Designing a nanobody against a YwbE family protein

The site on this YwbE family protein mixes acidic side chains with aromatic and aliphatic ones, across strands and their neighbouring loops. Covering nonpolar surface is generally favourable, but covering a carboxylate strips away its water, a cost that hydrogen bonds or a nearby positive charge must repay. A binder has to manage both at once. Every structure and every verdict on binding here comes from prediction, not measurement.

The target sequence: MNGQNRKDIYPGLEVGIILKKDQRTGKLTYGIVKDILTSSPFHSRGIKVRLEDGQVGRVAEISWLDT

The starting nanobody: EVQLVESGGGVVQPGGSLRLSCAASGFTISTRTIYWYRQAAGIERELIASINPLGITKYVDSVKGRFTISRDNSENTMYLQMNSLRAEDTGLYYCAKRNYGSVFPYGSGERAFYWGQGTLVTVSS

Computed backbone of the complex, before any changes:
Amino acid sequence: MNGQNRKDIYPGLEVGIILKKDQRTGKLTYGIVKDILTSSPFHSRGIKVRLEDGQVGRVAEISWLDT
Amino acid sequence: EVQLVESGGGVVQPGGSLRLSCAASGFTISTRTIYWYRQAAGIERELIASINPLGITKYVDSVKGRFTISRDNSENTMYLQMNSLRAEDTGLYYCAKRNYGSVFPYGSGERAFYWGQGTLVTVSS
Repeated sequence: MNGQNRKDIYPGLEVGIILKKDQRTGKLTYGIVKDILTSSPFHSRGIKVRLEDGQVGRVAEISWLDT
Repeated sequence: EVQLVESGGGVVQPGGSLRLSCAASGFTISTRTIYWYRQAAGIERELIASINPLGITKYVDSVKGRFTISRDNSENTMYLQMNSLRAEDTGLYYCAKRNYGSVFPYGSGERAFYWGQGTLVTVSS
């Protein structure tokens, strides 16, 4: 649900991502967005980001959603 | 060990001001997004404000323009300046941060947070 829309994600946002190695388990890795790697406005598996610590994965959880 | 301790709550009249403090230990407050929540009696906790490591702040509409987060990194403390207080602002105010050291299932929400014990704000005439 969360993390599929590029407009909800910005550098500095705290997110939970699923790393490629964790796709089977769905384990979340938390961090702060540095770069947004998906260019399209929507992705069904989540927008791909790079965290400030260099880890890359698809956003599955956002700590703040603007409504 | 990670701890968050809120202080500065009290009783004020409508239109009054209070400044809440959130003192952090066990981590550097500027390296994590810190959230303010509040809880009125009989209601679930409500996220009201946040400040991220870049200093970017966000607020819910009900407090925007009246509440301001600031941070003093030398004291490892975050503040919430509350102005133009209203009766509906009455509640227990918490600061919180996400627990990065634990594995939580997708959708765990607030269960994945460290919480302070809260500080009570009462707005009454």

Numbering runs sequentially along each chain and follows no antibody scheme. At the start, binder Thr33, Tyr35, Arg98 and Tyr100 surround target Glu14, and the last two also lie against target Tyr30. Binder Leu47, Ser50, Lys58 and Val60 gather around target Trp64. Each candidate is made from, and compared with, the best design so far, called the parent.

The first candidate is p.Arg98Asn + p.Gly109Arg, both in CDR3. Once these edits are made, binding is expected to decrease sharply relative to the parent. Binder Arg98 forms salt bridges with target Glu14 and Glu61 and hydrogen bonds with target Tyr30 and Ser63, while binder Gly109 only grazes Glu61. The candidate cannot be placed reliably. A short, neutral asparagine probably cannot maintain the arginine's network, although the second edit may share the blame. Both are dropped.

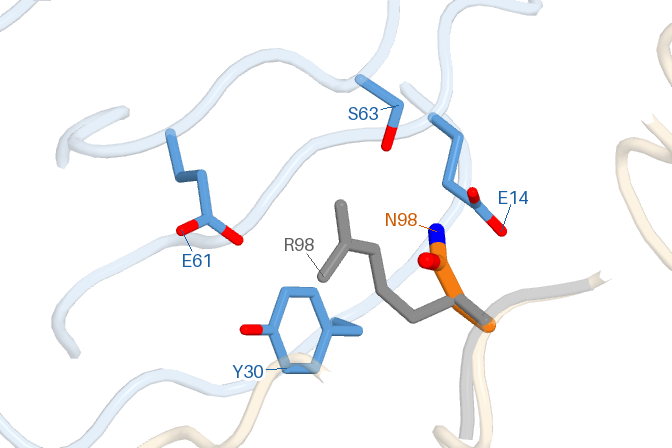
The p.Arg98Asn edit is overlaid on the parent's pose, with the old side chain gray, the new one orange, and target Glu14, Tyr30, Glu61 and Ser63 blue. Dashes in these pictures mark polar contacts in a single prediction; only those that persist from model to model count as bonds in the text.

Assuming the binder acquires p.Phe104Trp in CDR3, the complex is predicted to be less stable. The parent's phenylalanine just brushes target Leu28, and no trustworthy pose emerges with tryptophan. The larger ring may be hard to accommodate, but so faint a contact does not explain the loss. Phenylalanine stays.

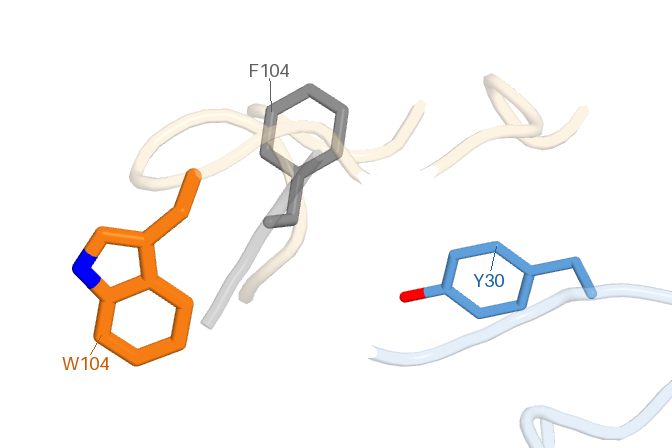
The p.Phe104Trp edit is overlaid on the parent's pose beside target Tyr30.

Predicted binding after p.Lys58Tyr, in CDR2, is greatly reduced. The lysine rests against target Tyr10 and Trp64 and forms a salt bridge with target Asp66, using both its hydrocarbon chain and its charged tip. Tyrosine is neutral and more rigid, which plausibly spoils this arrangement, though the candidate's own contacts are uncertain. The parent is kept.

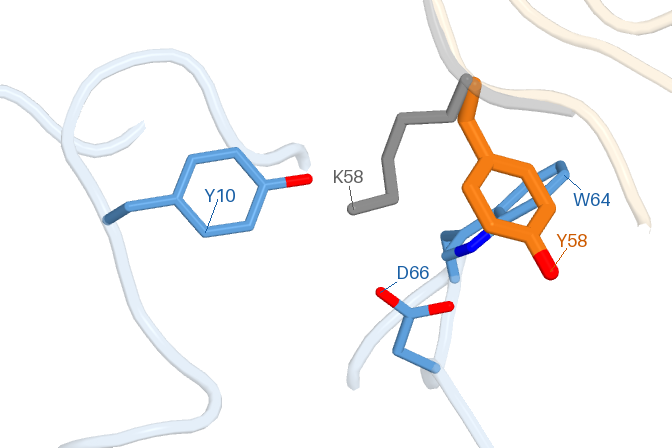
The p.Lys58Tyr edit is overlaid on the parent's pose with target Tyr10, Trp64 and Asp66.

With p.Phe104Val, the modelled affinity stays about where it was. In place of the phenylalanine's faint contact, valine makes a backbone-to-backbone hydrogen bond with target Leu28 and leans on target Tyr30, which binder Ala112 now also meets. These additions bring no clear advantage, a reminder that extra contacts need not improve a design. The edit is not carried forward.

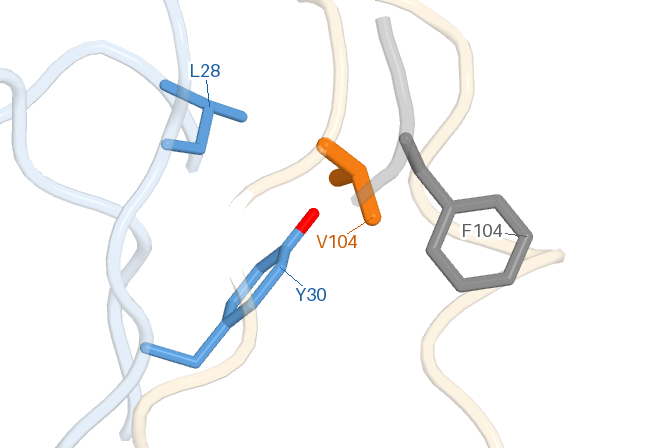
The p.Phe104Val edit is shown with target Leu28 and Tyr30.

Comparing p.Leu54Tyr with the parent, the predicted binding advantage goes to the candidate. This CDR2 leucine only skims target Pro11 and Gly12. Tyrosine settles against both and reaches target Glu52, with which it forms a hydrogen bond. A flat ring with a polar tip seems well suited to a proline-glycine surface bordered by an acid. Elsewhere, binder Tyr35 gains contact with target Trp64, and binder Lys58 gains a hydrogen bond to target Tyr10. This candidate becomes the parent.

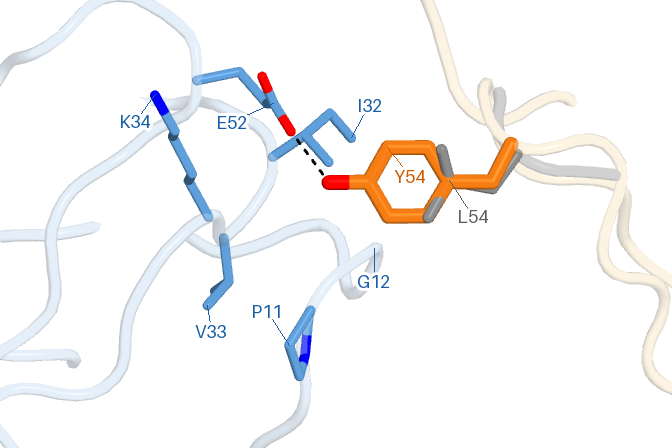
The p.Leu54Tyr edit is shown among target residues including Pro11, Gly12 and Glu52.

Per the model, p.Tyr100Arg in CDR3 probably lowers affinity a great deal. The tyrosine hydrogen-bonds to target Glu14 and lies across it and target Tyr30 and Gly31. Arginine might look like a natural partner for glutamate, yet it yields no dependable pose. A positive charge apparently cannot substitute for the ring and its well-placed hydroxyl, and the edit is discarded.

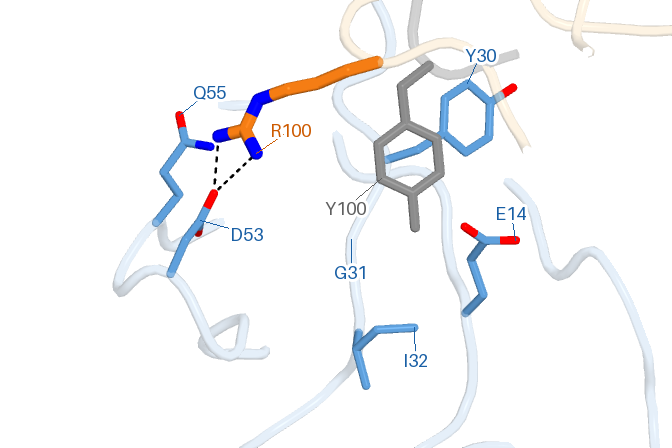
The p.Tyr100Arg edit is shown among target residues including Glu14, Tyr30 and Gly31.

Once p.Tyr35Trp + p.Tyr59Leu is introduced, binding is expected to fall far below the parent's. Binder Tyr35, in CDR1, hydrogen-bonds to target Glu14 and contacts target Ser63 and Trp64, whereas binder Tyr59, in CDR2, hardly reaches Trp64. The candidate's placement is uncertain. Losing a hydroxyl and adding bulk at position 35 is the likelier cause, but the pair does not separate the two effects. Neither edit is kept.

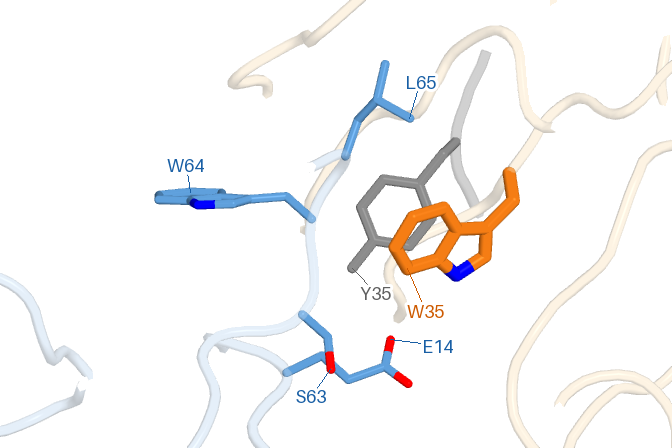
The p.Tyr35Trp edit is shown with target Glu14, Ser63, Trp64 and Leu65.

Assuming the binder takes on p.Ser50Pro in CDR2, the modelled complex is much less stable. Proline touches target Trp64 just as serine does, but binder Val60 loses its contact with that ring, and binder Lys58 loses its hydrogen bond to target Tyr10. Proline restricts the backbone and lacks an amide hydrogen, so it may distort the segment that positions these residues. Serine is retained.

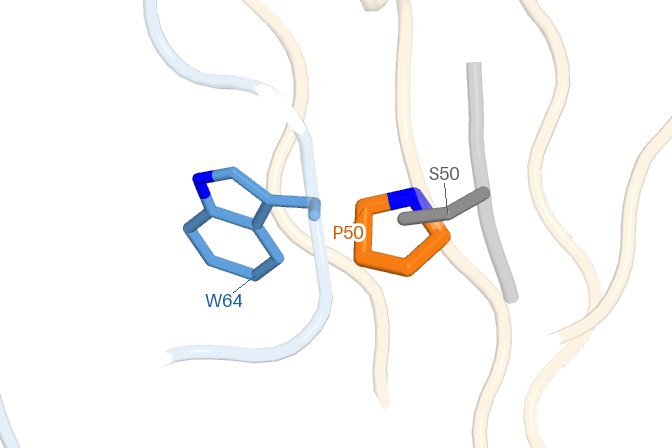
The p.Ser50Pro edit is shown beside target Trp64.

Computed binding after p.Ser50Asn + p.Tyr54Phe is strongly reduced. The first edit enlarges a side chain lying against target Trp64, and the second removes the hydroxyl available to bond with target Glu52. Crowding, a lost hydrogen bond or both could be responsible. With no reliable pose and neither edit tested alone, the cause remains open, and the parent stands.

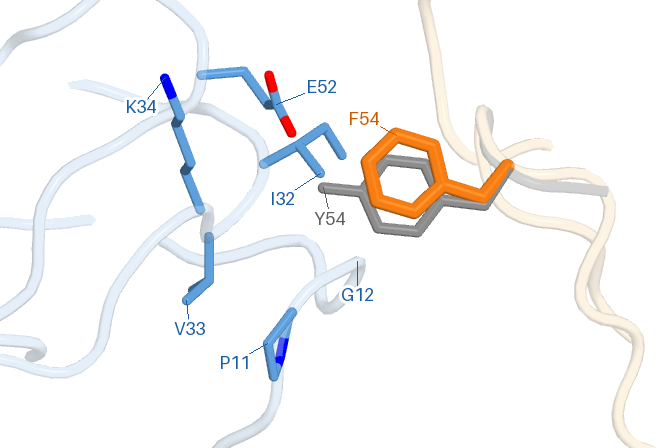
The p.Tyr54Phe edit is overlaid on the parent's pose near target Pro11, Gly12 and Glu52.

With p.Tyr59Trp, predicted affinity is essentially unchanged. Old and new side chains alike make only glancing contact with target Trp64. The position appears peripheral enough for one aromatic residue to replace another with little consequence. The parent keeps its tyrosine.

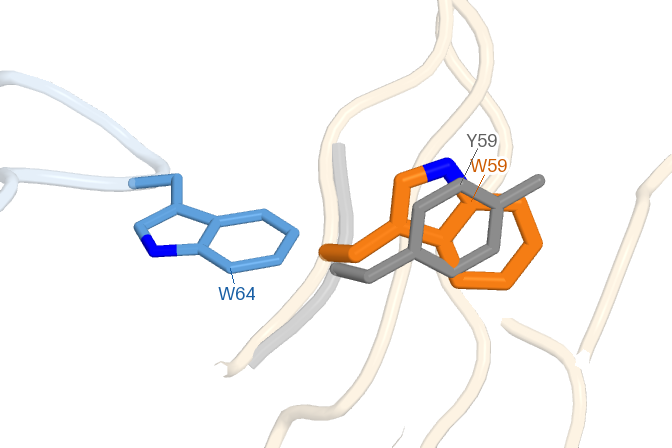
The p.Tyr59Trp edit is shown near target Trp64.

Between p.Lys58Val and the parent, predicted binding favours the parent by a wide margin. The lysine at this stage hydrogen-bonds to target Tyr10, lies along target Trp64 and pairs with target Asp66. Valine gives no credible pose. It is short, branched and uncharged, which suggests that a little hydrocarbon cannot replace the lysine's reach and polar tip. The edit is rejected.

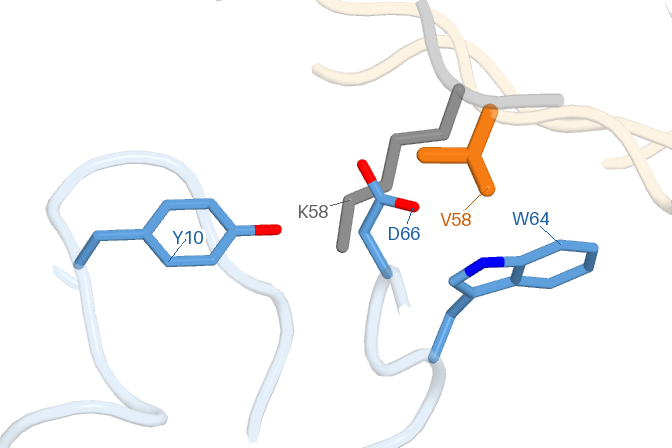
The p.Lys58Val edit is shown with target Tyr10, Trp64 and Asp66.

Per the model, p.Pro53Met in CDR2 probably weakens affinity substantially. Both residues contact target Ile32, but with methionine the neighbouring binder Tyr54 no longer rests against target Glu52. The rigid proline may hold the loop in a shape that presents the tyrosine well, although this modest contact change only partly accounts for so large a drop. Proline stays.

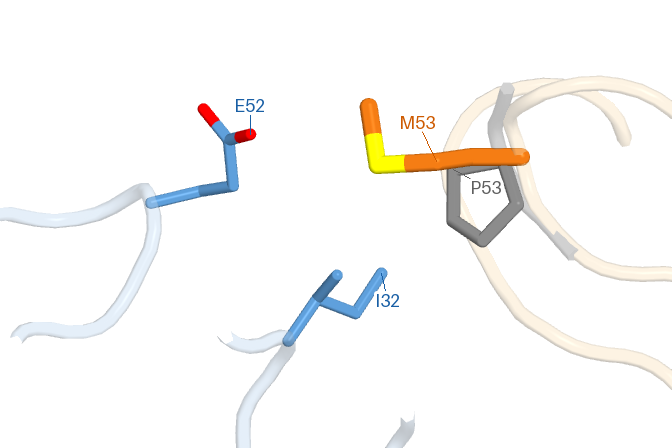
The p.Pro53Met edit is shown with target Ile32 and Glu52.

Once p.Lys58Glu is in place, binding is expected to decrease steeply relative to the parent. The edit reverses the charge of the residue that pairs with target Asp66. Repulsion between two carboxylates is a reasonable inference, though the new contacts cannot be assigned with confidence. Since neutral replacements also fare badly, losing lysine may be damaging enough by itself. The parent is unchanged.

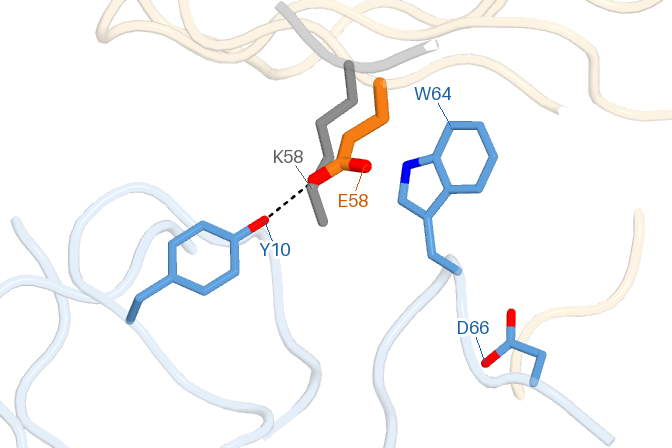
The p.Lys58Glu edit is shown with target Tyr10, Trp64 and Asp66.

Assuming the binder acquires p.Lys58Asp, the complex is predicted to be far less stable. Aspartate brings the same negative charge on a shorter arm, with little hydrocarbon to offer target Trp64 and no way to form a salt bridge with target Asp66. Again no dependable pose emerges, consistent with a preference for length and positive charge together. Lysine remains.

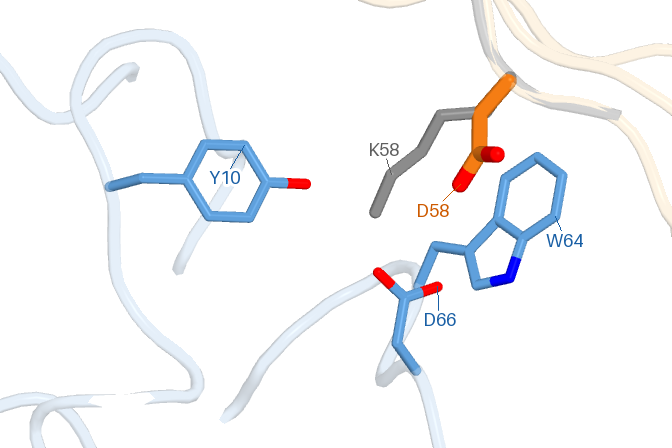
The p.Lys58Asp edit is overlaid on the parent's pose with target Tyr10, Trp64 and Asp66.

Modelled binding after p.Tyr100Ile is much reduced. Isoleucine still contacts target Glu14, Tyr30 and Gly31, but the hydrogen bond to Glu14 is gone. The wider interface also shifts: binder Thr33 gains a backbone hydrogen bond to Glu14, and binder Leu47 and Lys58 meet target Leu65. Meanwhile binder Tyr35, Asn52 and Pro53 lose their respective links to target Trp64, Gly12 and Ile32. Nonpolar coverage alone seems insufficient at position 100, and the edit is dropped.

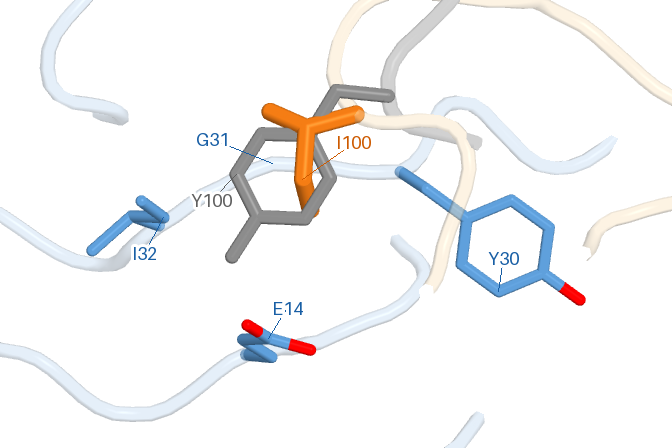
The p.Tyr100Ile edit is shown with the parent overlaid on the new pose, beside target Glu14, Tyr30, Gly31 and Ile32.

With p.Tyr100Met, predicted affinity falls a long way. Methionine is flexible and fairly large, but it has neither a flat ring to lay over target Tyr30 and Gly31 nor a hydroxyl for target Glu14, and the candidate cannot be placed with confidence. Together with arginine and isoleucine, it suggests that this position needs tyrosine's combination of shape and hydrogen bonding. The parent is kept.

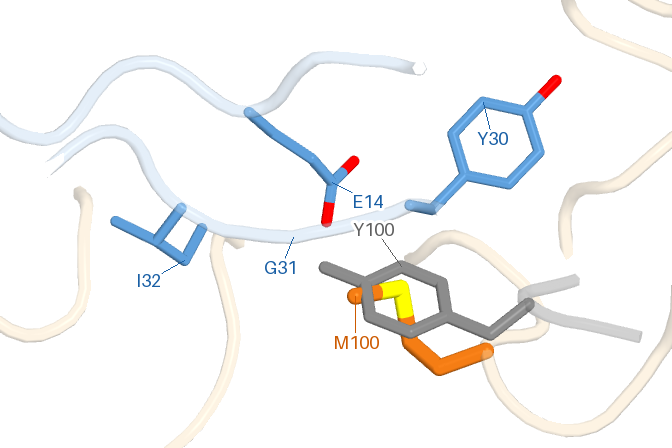
The p.Tyr100Met edit is shown with target Glu14, Tyr30, Gly31 and Ile32.

When p.Lys58Arg + p.Arg98Ile is set against the parent, the parent has a large advantage in predicted binding. The first edit preserves the charge facing target Asp66 but changes its shape. The second removes the arginine that forms a salt bridge with target Glu61 and hydrogen-bonds to target Tyr30 and Ser63. That loss is a plausible cause, but the pose is uncertain, and whether position 58 tolerates arginine remains unknown. Both edits are discarded.

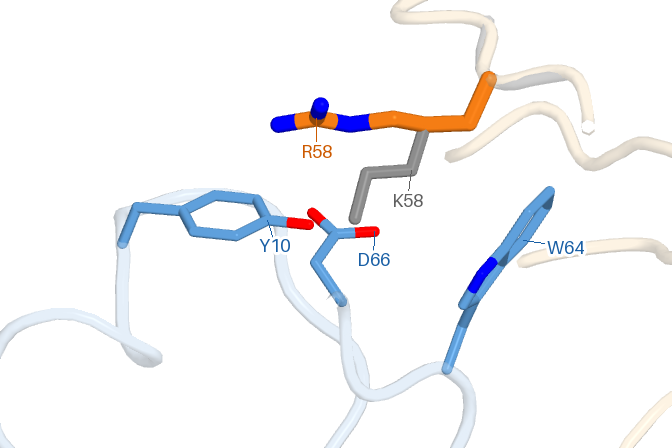
The p.Lys58Arg edit is overlaid on the parent's pose with target Tyr10, Trp64 and Asp66.

Per the model, p.Ser102Val + p.Val103Pro in CDR3 probably boosts affinity. Binder position 102 stays in only light contact with target Leu28 and Tyr30, now also brushing target Thr29, while the proline sits against target Lys27, which the old valine scarcely reaches. Nearby, binder Gly101 gains a backbone-to-backbone hydrogen bond with target Tyr30 and a backbone hydrogen bond to target Gln55. Binder Tyr100 adds contact with target Ile32, although binder Tyr54 loses its packing against target Glu52. The pair may stiffen the loop in a shape that matches the target strand, but neither edit can be credited alone. Both pass into the new parent.

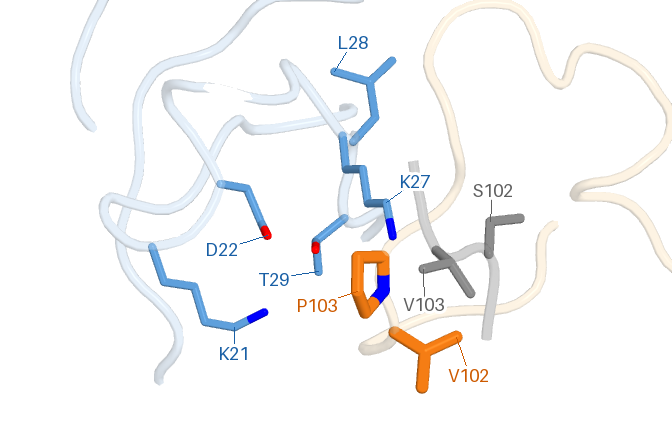
The p.Ser102Val + p.Val103Pro edits are shown with the previous parent overlaid on the new pose, near target Lys21, Asp22, Lys27, Leu28 and Thr29.

Once p.Asn99Ile is made in CDR3, binding is expected to increase relative to the parent. Both side chains merely graze target Tyr30, and binder Asn52 loses its hydrogen bond to the backbone of target Gly12, so the contacts do not explain the gain. Isoleucine might favour an extended backbone between binder Arg98 and Tyr100, but that is conjecture. The edit is kept.

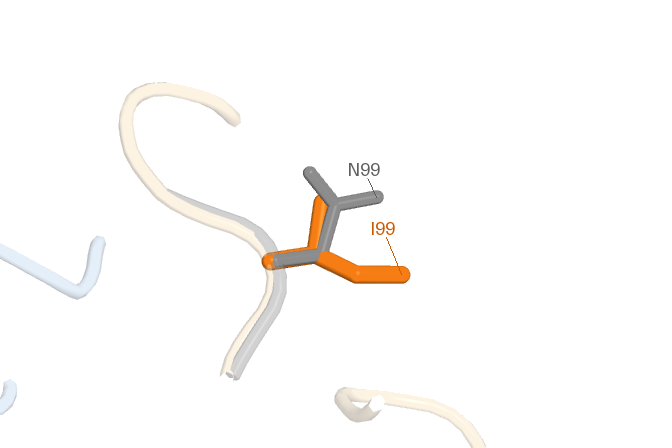
The p.Asn99Ile edit is shown on its own, as no target residue lies close enough to be drawn.

The best design overall therefore carries p.Leu54Tyr + p.Asn99Ile + p.Ser102Val + p.Val103Pro. It is predicted to bind far better than the starting nanobody, and its interface is modelled with confidence.

Its sequence: EVQLVESGGGVVQPGGSLRLSCAASGFTISTRTIYWYRQAAGIERELIASINPYGITKYVDSVKGRFTISRDNSENTMYLQMNSLRAEDTGLYYCAKRIYGVPFPYGSGERAFYWGQGTLVTVSS

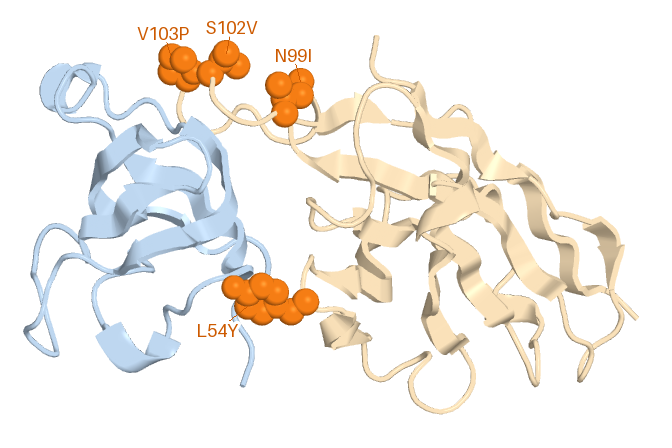
The whole final complex is shown with the target pale blue, the binder pale orange, and the side chains that differ from the start as orange spheres.

The predictions favour a binder that gives the target's acids polar partners while covering the surface beside them. In the final model, binder Tyr35 and Tyr100 hydrogen-bond to target Glu14, and binder Arg98 forms salt bridges with Glu14 and target Glu61. Tyrosine at position 100 outperforms arginine, isoleucine and methionine. The case for Tyr35 and Arg98 is less direct, resting on their contacts and on paired edits.

Around target Trp64, the favoured arrangement has nonpolar binder Leu47 and Val60, a small serine at position 50 and lysine at 58. That lysine ends up hydrogen-bonded to the Trp64 backbone and lying against target Asp66, so its value probably extends beyond the earlier salt bridge. The predictions also favour binder Pro53 against target Ile32 and tyrosine at binder position 54 over target Pro11 and Gly12. In CDR3 they favour Ile99 and the Val102 and Pro103 pair, in a loop where binder Gly101 and Phe104 bond backbone to backbone with target Tyr30 and Leu28.

On the binder, the predictions argue against acidic residues, valine or tyrosine at 58, giving up the tyrosine at 100, proline at 50, methionine at 53 and tryptophan at 104. They favour preserving the residues around target Glu14 and Trp64 and refining the loop positions beside them, where contact is still light.